Reshaping a nanobody against a Tegunavirus phage protein

The starting design is a 120-residue nanobody that rests all three of its binding loops, CDR1, CDR2 and CDR3, on a patch of strands and loops in a phage protein from Tegunavirus. Every structure and every gain or loss in binding described here is computed, and none is measured.

Target sequence: MKFRIGHTVEVVGSHNPNSGKTGVIISLPGVLPEPFNKTHAIVSINDYQYSVKLTDLKRVRIEPAFAVQDEVVVNTYTHPMNGATGVVVQKWHSGGRSQYLVVDGNYGIFNEDELSSK

Starting nanobody: EVQLVESGGGLVQPGGSLRLSCTTSTSILRFVIMGWYRQAPGKQRELVASILRLGKTAYADSMKGRFTISRDNARNTVFLEMNNLTTEDTAVYYCNARRVARGGTAVDYWGQGTQVTVSS

Backbone model:
């Protein structure tokens, strides 16, 4: 599993005081001295910085990037609508991610990472 | 401006004890980690002990359980208790606090240091 700066994560593990809280990764391992330097990321939770083992983090779904009626650009080069501007007409959560029905004369179902704002 | 002020250093006989304090001008809850470093004459600055925001501690291997780091969040203070001191512990001891800036880089704050001298 890959984590990146900017990812939203949940702290997991019942022994961690922040277990169940969500935050944003602001640093990958390497910013702390030994012994923490290889195993701990830095997570911002409510504007406080915490060092958390990568094994105690879970990537979480954030709020959908697009709403119904938003204009979006399709960025899926293997799809016939690639490069088209369409309108989001439905959205739902499935399989741990947001999906969108986009219409531009044609229609398609896209994941969030396959769309961008117009 | 963040300022760190060390105190509690001084002259002590071998086998003695000292307690160092580091008081910050801001809440120590702002820092992901705080620590104590030391530098003896002619030697490189070395990590002595560190403490994470939530209290987990780590010590340099050479400290062998003689030193204890602790924190008092209400007083914005980090302590180093040093026991069974020897002449080899003679050094200037520095407090460090670290936070992370945007982009993931470290921002360090250092105190001016407090002298510890262990001599007969």
């Amino acid at each position: 599993m890959k984590f990146r700066i900017g990812h939203t994560v949940e702290v997991v593990g019942s022994h961690n005081p922040n277990s169940g809280k969500t935050g944003v990764i602001i640093s990958l391992p390497g910013v702390l001295p030994e012994p923490f330097n290889k195993t701990h990321a830095i997570v911002s939770i409510n504007d406080y910085q915490y060092s958390v083992k990568l094994t105690d983090l879970k990537r979480v779904r954030i709020e959908p990037a697009f709403a119904v009626q938003d204009e979006v650009v399709v960025n899926t080069y293997t799809h016939p609508m690639n490069g088209a501007t369409g309108v989001v007409v439905q959205k739902w959560h499935s399989g741990g991610r947001s999906q969108y029905l986009v219409v531009d004369g044609n229609y398609g179902i896209f994941n969030e990472d396959e769309l961008s704002s117009k | 401006e963040v300022q760190l002020v060390e105190s509690g250093g001084g002259l002590v006989q071998p086998g003695g004890s000292l307690r160092l304090s580091c008081t910050t001008s801001t809440s120590i809850l702002r820092f992901v980690i705080m620590g104590w470093y030391r530098q003896a004459p002619g030697k490189q600055r070395e990590l002595v002990a560190s403490i994470l925001r939530l209290g987990k501690t780590a010590y340099a291997d050479s400290m062998k359980g003689r030193f204890t780091i602790s924190r008092d969040n209400a007083r914005n203070t980090v302590f180093l208790e040093m026991n069974n001191l020897t002449t080899e512990d003679t050094a200037v001891y520095y407090c460090n606090a670290r936070r992370v800036a945007r982009g993931g880089t470290a921002v360090d704050y250092w105190g001016q240091g407090t002298q510890v001298t262990v001599s007969s």

Residues are numbered sequentially along each chain, without an antibody numbering scheme. In CDR1, the binder's Val32 lies against the target's Ile42, Gln49, Tyr50 and Ser51, while its Ile33 meets the target's Leu32, Pro33 and Phe36. CDR2 covers the target's aromatic Phe36, Tyr48 and Tyr50, and CDR3 reaches across to the target's Ile26, Ser27 and Val31.

Each round makes changes to the best binder so far, called the reference, and they are kept only if predicted binding improves.

What happens on changing arginine 53 to tyrosine and arginine 98 to tyrosine? Arg53 lies against the target's Tyr48 and Tyr50, hydrogen bonding to the latter, and Arg98 hydrogen bonds to the backbone of target Val31. Predicted binding is weaker. The variant cannot be placed reliably, so loss of those bonds is only a possible cause.

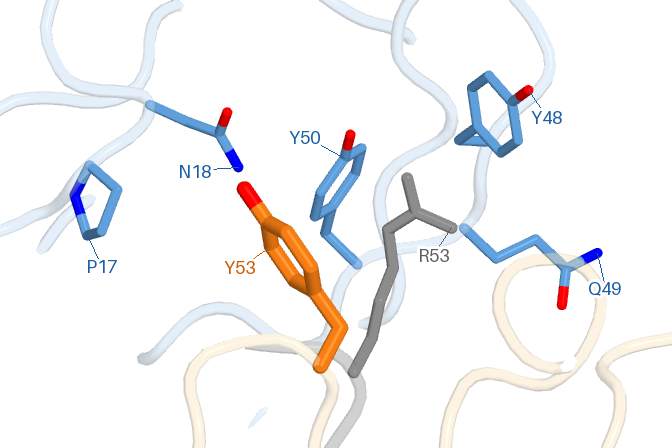
Arginine 53 to tyrosine is overlaid on the reference pose near target Pro17, Asn18, Tyr48, Gln49 and Tyr50, with the old side chain gray, the new one orange and target residues blue. Dashes in these pictures mark polar contacts in a single prediction; the text counts only contacts that most of the models share.

Does it help to change leucine 52 to phenylalanine and arginine 98 to tryptophan? Leu52 touches the target's Phe36 and Ser51, and Arg98 holds the backbone of target Val31. Predicted binding becomes much weaker, with no dependable pose. Two bulky rings may be hard to accommodate together.

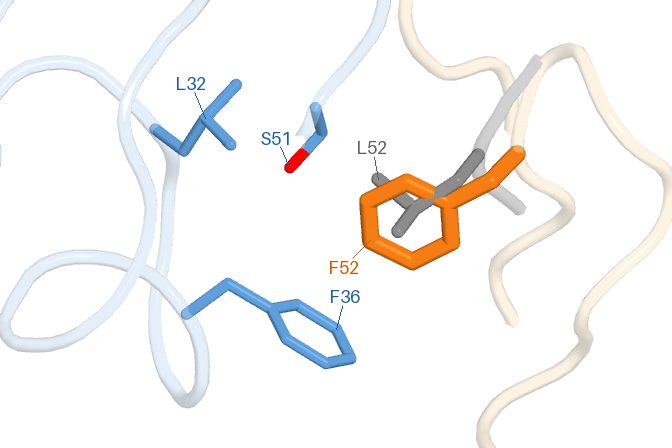
Leucine 52 to phenylalanine is shown with target Leu32, Phe36 and Ser51.

What if arginine 98 to tryptophan comes instead with leucine 29 to isoleucine, at a position touching target Tyr48? The result is weaker predicted binding. Ile29 still meets that tyrosine, and Trp98 lies against the target's Leu32 and Pro33 but makes no bond to Val31. The binder's Val100 also loses target Val31, its Gly104 loses a backbone hydrogen bond to target Ser27, and its Lys56 comes near the like-charged target Lys53. The new packing probably fails to repay these costs.

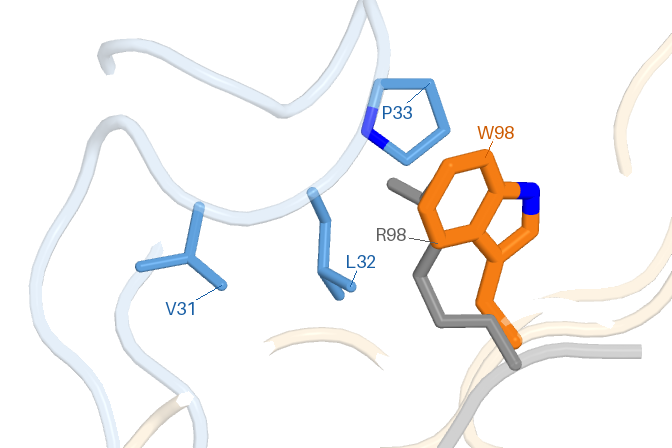
Arginine 98 to tryptophan appears beside target Val31, Leu32 and Pro33.

How does the binder take leucine 54 to phenylalanine with arginine 98 to leucine? Leu54 rests on the target's Pro17 and Tyr50, while Arg98 supplies the bond to target Val31. Binding is predicted to be far weaker, and the pose is uncertain. A leucine side chain cannot donate a hydrogen bond, which may be part of the reason.

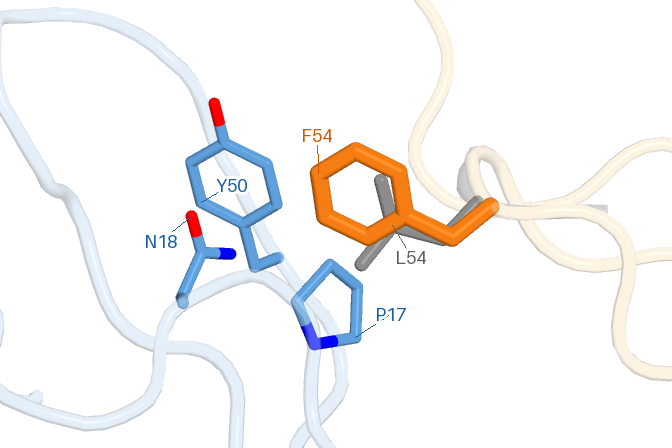
Leucine 54 to phenylalanine is drawn with target Pro17, Asn18 and Tyr50.

What about leucine 29 to proline and leucine 52 to threonine? The first leucine touches target Tyr48, the second target Phe36 and Ser51. Predicted binding is much weaker, and no trustworthy pose emerges. Proline restricts the backbone and might distort CDR1, though this round cannot separate the two changes.

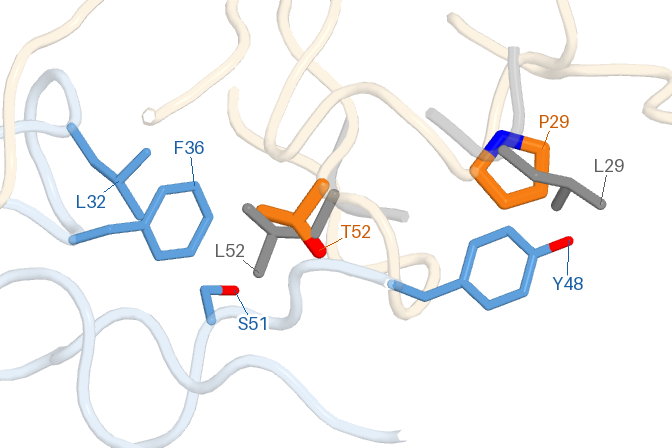
Leucine 52 to threonine and leucine 29 to proline are overlaid on the reference pose with target Leu32, Phe36, Tyr48 and Ser51.

How do leucine 52 to isoleucine and arginine 98 to lysine fare? They preserve a hydrophobic side chain where the binder meets target Phe36 and Ser51, and a positive one where it bonds to target Val31. The pair gives weaker predicted binding. With no reliable placement, there are no contacts to explain why.

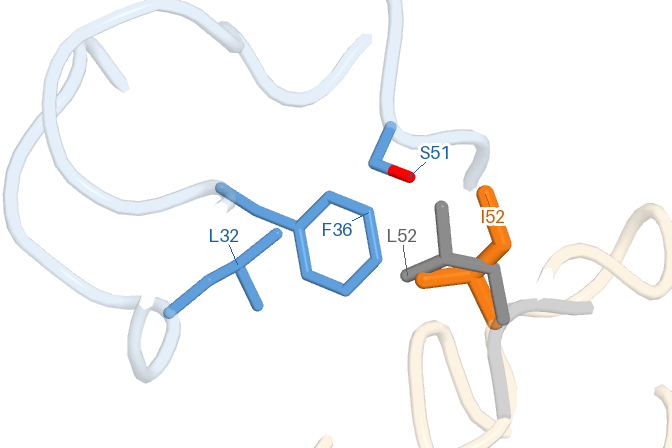
Leucine 52 to isoleucine is seen near target Leu32, Phe36 and Ser51.

What follows from leucine 52 to phenylalanine together with valine 100 to leucine? Leu52 sits on target Phe36 and Ser51; Val100 nestles among target Ile26, Ser27, Val31 and Ile42, its backbone hydrogen bonded to target Gln49. Predicted binding turns far weaker, and the pose is unresolved. Both rounds containing Phe52 do badly, hinting that the ring fits poorly, but neither tests it alone.

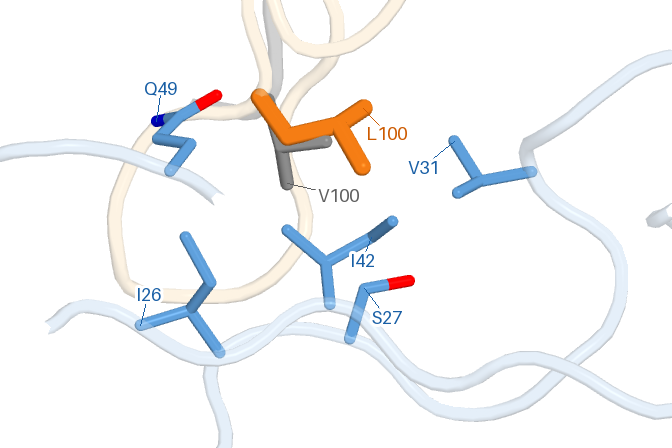
Valine 100 to leucine is overlaid on the reference pose among target Ile26, Ser27, Val31, Ile42 and Gln49.

What is the effect of arginine 53 to serine and glycine 103 to serine? Arg53 covers the target's Tyr48 and Tyr50, whereas Gly103 only grazes its Ile5 and Ile26. Predicted binding comes out weaker. The new contacts are uncertain, but serine may be too small to cover the two tyrosines.

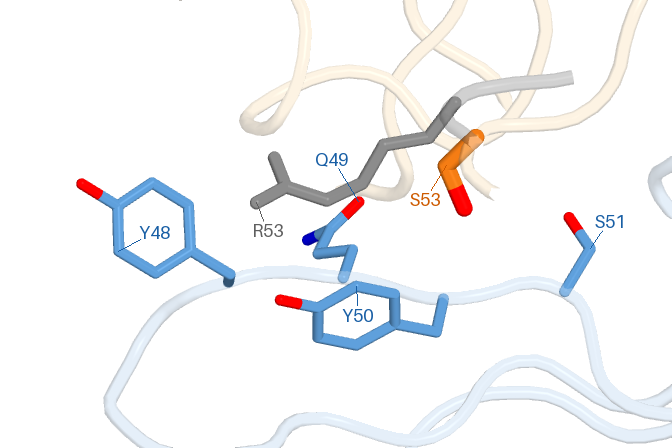
Arginine 53 to serine is shown beside target Tyr48, Gln49, Tyr50 and Ser51.

What if the changes are arginine 53 to leucine and arginine 98 to lysine? These arginines hydrogen bond to target Tyr50 and the backbone of target Val31, respectively. Predicted binding is stronger, and this variant becomes the reference. Leu53 lies against target Tyr48 and Tyr50 without a hydrogen bond. Lys98 keeps the backbone bond and adds packing against target Val31 and Leu32, although binder Val100 loses its contact with Val31. Leucine plausibly suits the aromatic rings, while lysine offers both a donor and a flexible carbon chain. Since Lys98 also appears in a losing pair, it does not guarantee a gain.

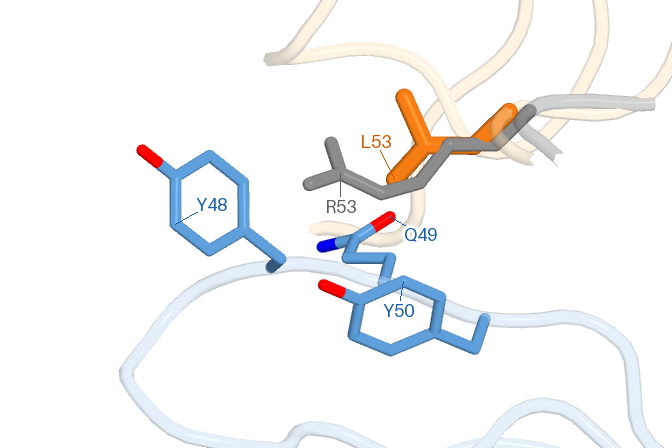
Arginine 53 to leucine is shown beside target Tyr48, Gln49 and Tyr50.

How does this reference respond to leucine 52 to glycine and leucine 53 to arginine? Leu52 contacts target Phe36 and Ser51, and Leu53 target Tyr48 and Tyr50. Much weaker predicted binding follows, without a credible pose. Glycine removes a side chain and may loosen CDR2, but the restored arginine could contribute too.

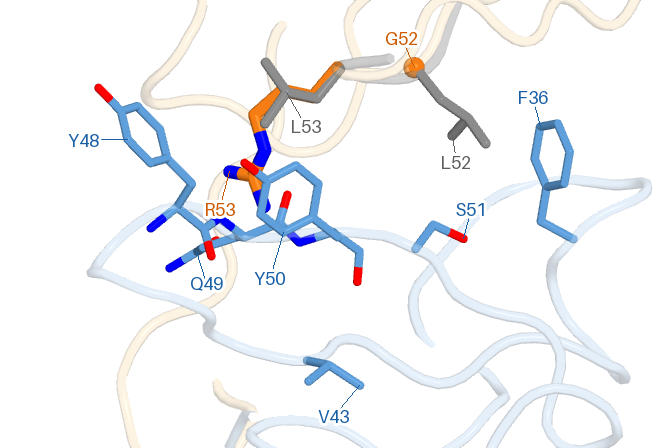
Leucine 53 to arginine and leucine 52 to glycine are overlaid on the reference pose with target Phe36, Val43, Tyr48, Gln49, Tyr50 and Ser51.

Is anything gained from leucine 52 to valine and alanine 106 to methionine? Leu52 leans on target Phe36 and Ser51, and Ala106 just brushes target Val31. Predicted binding is far weaker. Methionine might crowd the edge of the interface, or valine might fit poorly, but the structure is too uncertain to tell.

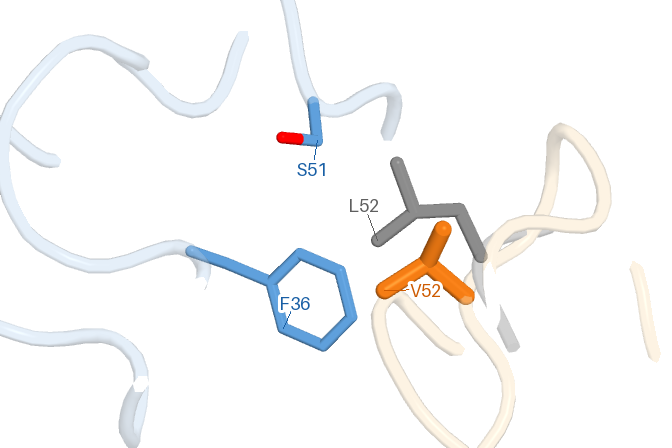
Leucine 52 to valine appears with target Phe36 and Ser51.

What comes of serine 50 to aspartate and lysine 98 to proline? Ser50 scarcely reaches target Phe36, while Lys98 bonds to target Val31 and lies against it and Leu32. Binding is predicted to be much weaker, and the binder has no well-defined placement. Proline cannot supply lysine's hydrogen bond, and aspartate puts a charge beside a hydrophobic ring, so either could be responsible.

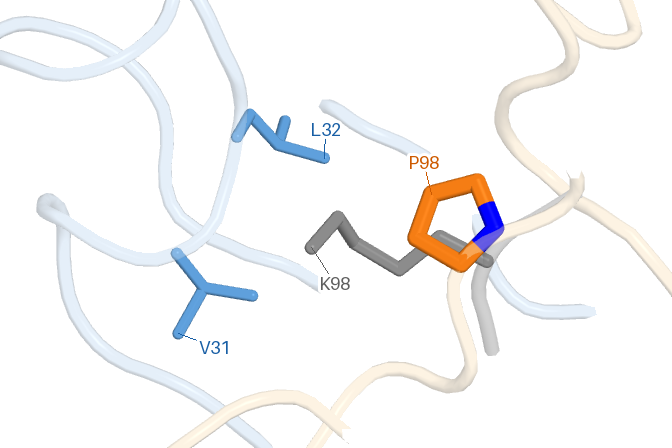
Lysine 98 to proline is overlaid on the reference pose near target Val31 and Leu32.

Does it help to change lysine 56 to glutamate and valine 100 to isoleucine? Lys56 touches target Phe36 and sits near the positive target Lys53; Val100 meets target Ile26, Ser27 and Ile42. The pair gives stronger predicted binding, and both changes enter the reference. Glu56 still touches Phe36, with the like-charge pairing gone. Ile100 keeps valine's contacts, including the backbone bond to target Gln49, and now also packs against that residue. Relief of repulsion and fuller packing are both plausible causes.

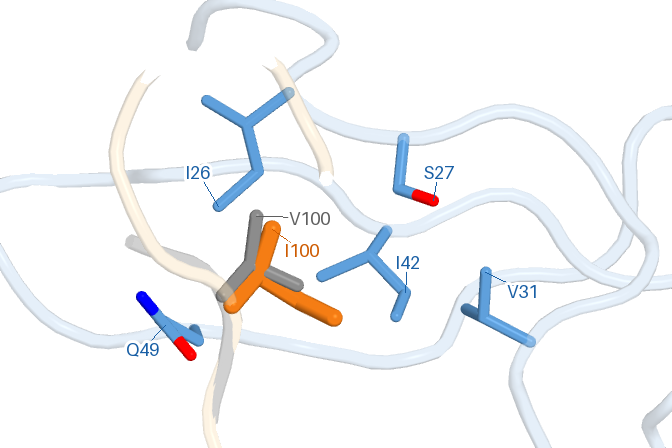
Valine 100 to isoleucine is drawn among target Ile26, Ser27, Val31, Ile42 and Gln49.

What about leucine 29 to arginine with leucine 52 to threonine? Leu29 rests on target Tyr48, and Leu52 on target Phe36 and Ser51. Predicted binding grows stronger, so the reference takes on both. Arg29 keeps the contact with Tyr48 and adds a hydrogen bond to it. Thr52 retains Phe36 but gives up Ser51, and binder Lys98 loses target Leu32. The new bond may outweigh those losses. Thr52 does badly alongside Pro29 in the starting design, which suggests that the accompanying residues matter.

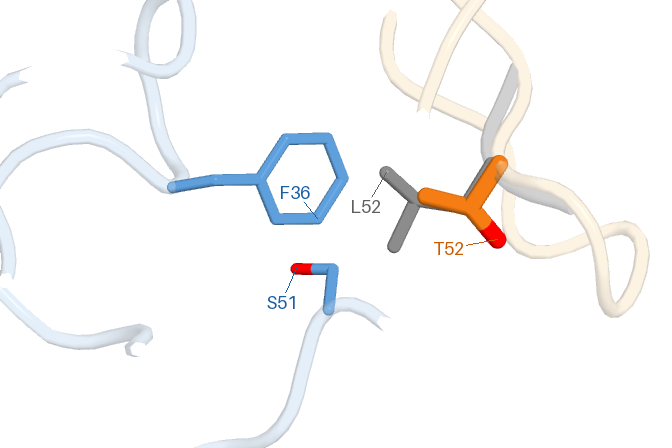
Leucine 52 to threonine is seen with target Phe36 and Ser51.

How do leucine 53 to histidine and glutamate 56 to methionine fare? Leu53 lies against target Tyr48 and Tyr50, and Glu56 against target Phe36. Predicted binding is weaker. Those contacts all persist, and His53 even adds a hydrogen bond to the backbone of target Gln49, so contacts alone do not explain the result. Perhaps the tyrosines prefer a nonpolar partner, or a negative charge near target Lys53 is useful.

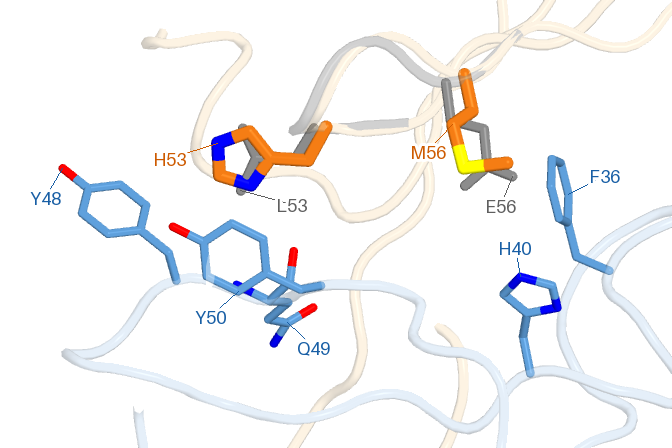
Leucine 53 to histidine and glutamate 56 to methionine appear with target Phe36, His40, Tyr48, Gln49 and Tyr50.

What happens with arginine 29 to isoleucine and serine 50 to methionine? Arg29 touches and hydrogen bonds to target Tyr48, while Ser50 only skims target Pro33 and Phe36. Predicted binding becomes far weaker. Ile29 meets the tyrosine without the bond, and Met50 presses against Pro33 and Phe36. Binder Lys98 regains target Leu32, but binder Val32 loses it, and binder Ile33 loses target Pro33. The missing bond probably matters, and methionine may also push CDR1 out of place.

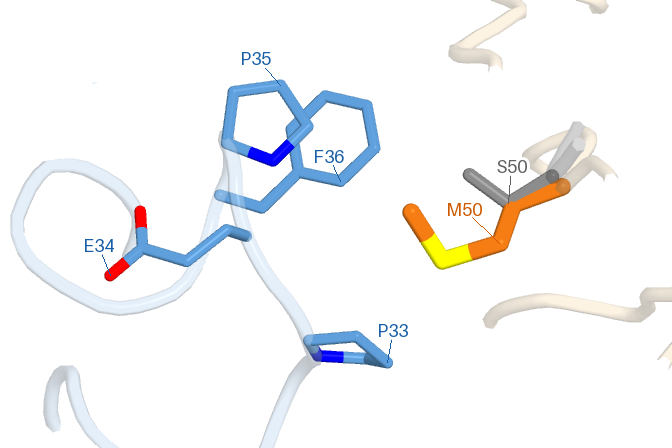
Serine 50 to methionine is shown near target Pro33, Glu34, Pro35 and Phe36.

The best design overall carries Arg29, Thr52, Leu53, Glu56, Lys98 and Ile100. Its predicted binding is far stronger than that of the starting nanobody, and its interface is modelled with confidence.

Final nanobody: EVQLVESGGGLVQPGGSLRLSCTTSTSIRRFVIMGWYRQAPGKQRELVASITLLGETAYADSMKGRFTISRDNARNTVFLEMNNLTTEDTAVYYCNAKRIARGGTAVDYWGQGTQVTVSS

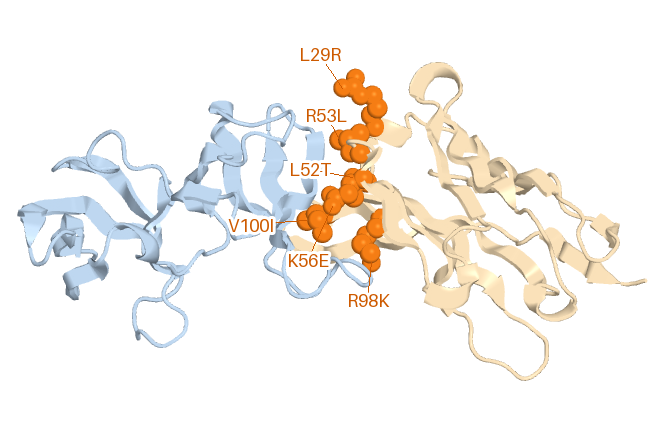
The whole final complex shows the target in pale blue, the binder in pale orange and the side chains that differ from the start as orange spheres.

Against this target, the predictions favor moderate-sized, mostly nonpolar side chains on the exposed rings, supported by well-placed hydrogen bonds. Around the target's Tyr48 and Tyr50, that means the binder's Val32, Leu53 and Leu54, plus an Arg29 that both packs and bonds. Around target Phe36, it means the binder's Ile33, Ala58 and a compact Thr52, with Glu56 avoiding a positive charge near target Lys53. In CDR3, they favor a slender donor such as Lys98 for the backbone of target Val31, and a branched hydrophobic Ile100 against target Ile26, Ser27 and Ile42.

Because the changes come in pairs, each preference remains an inference. With that caution, the predictions argue against losing the hydrogen bonds at binder positions 29 and 98, placing proline at either, putting phenylalanine at 52 or 54, stripping 52 down to glycine, or replacing the binder's small Ser50 with a bulky or charged residue.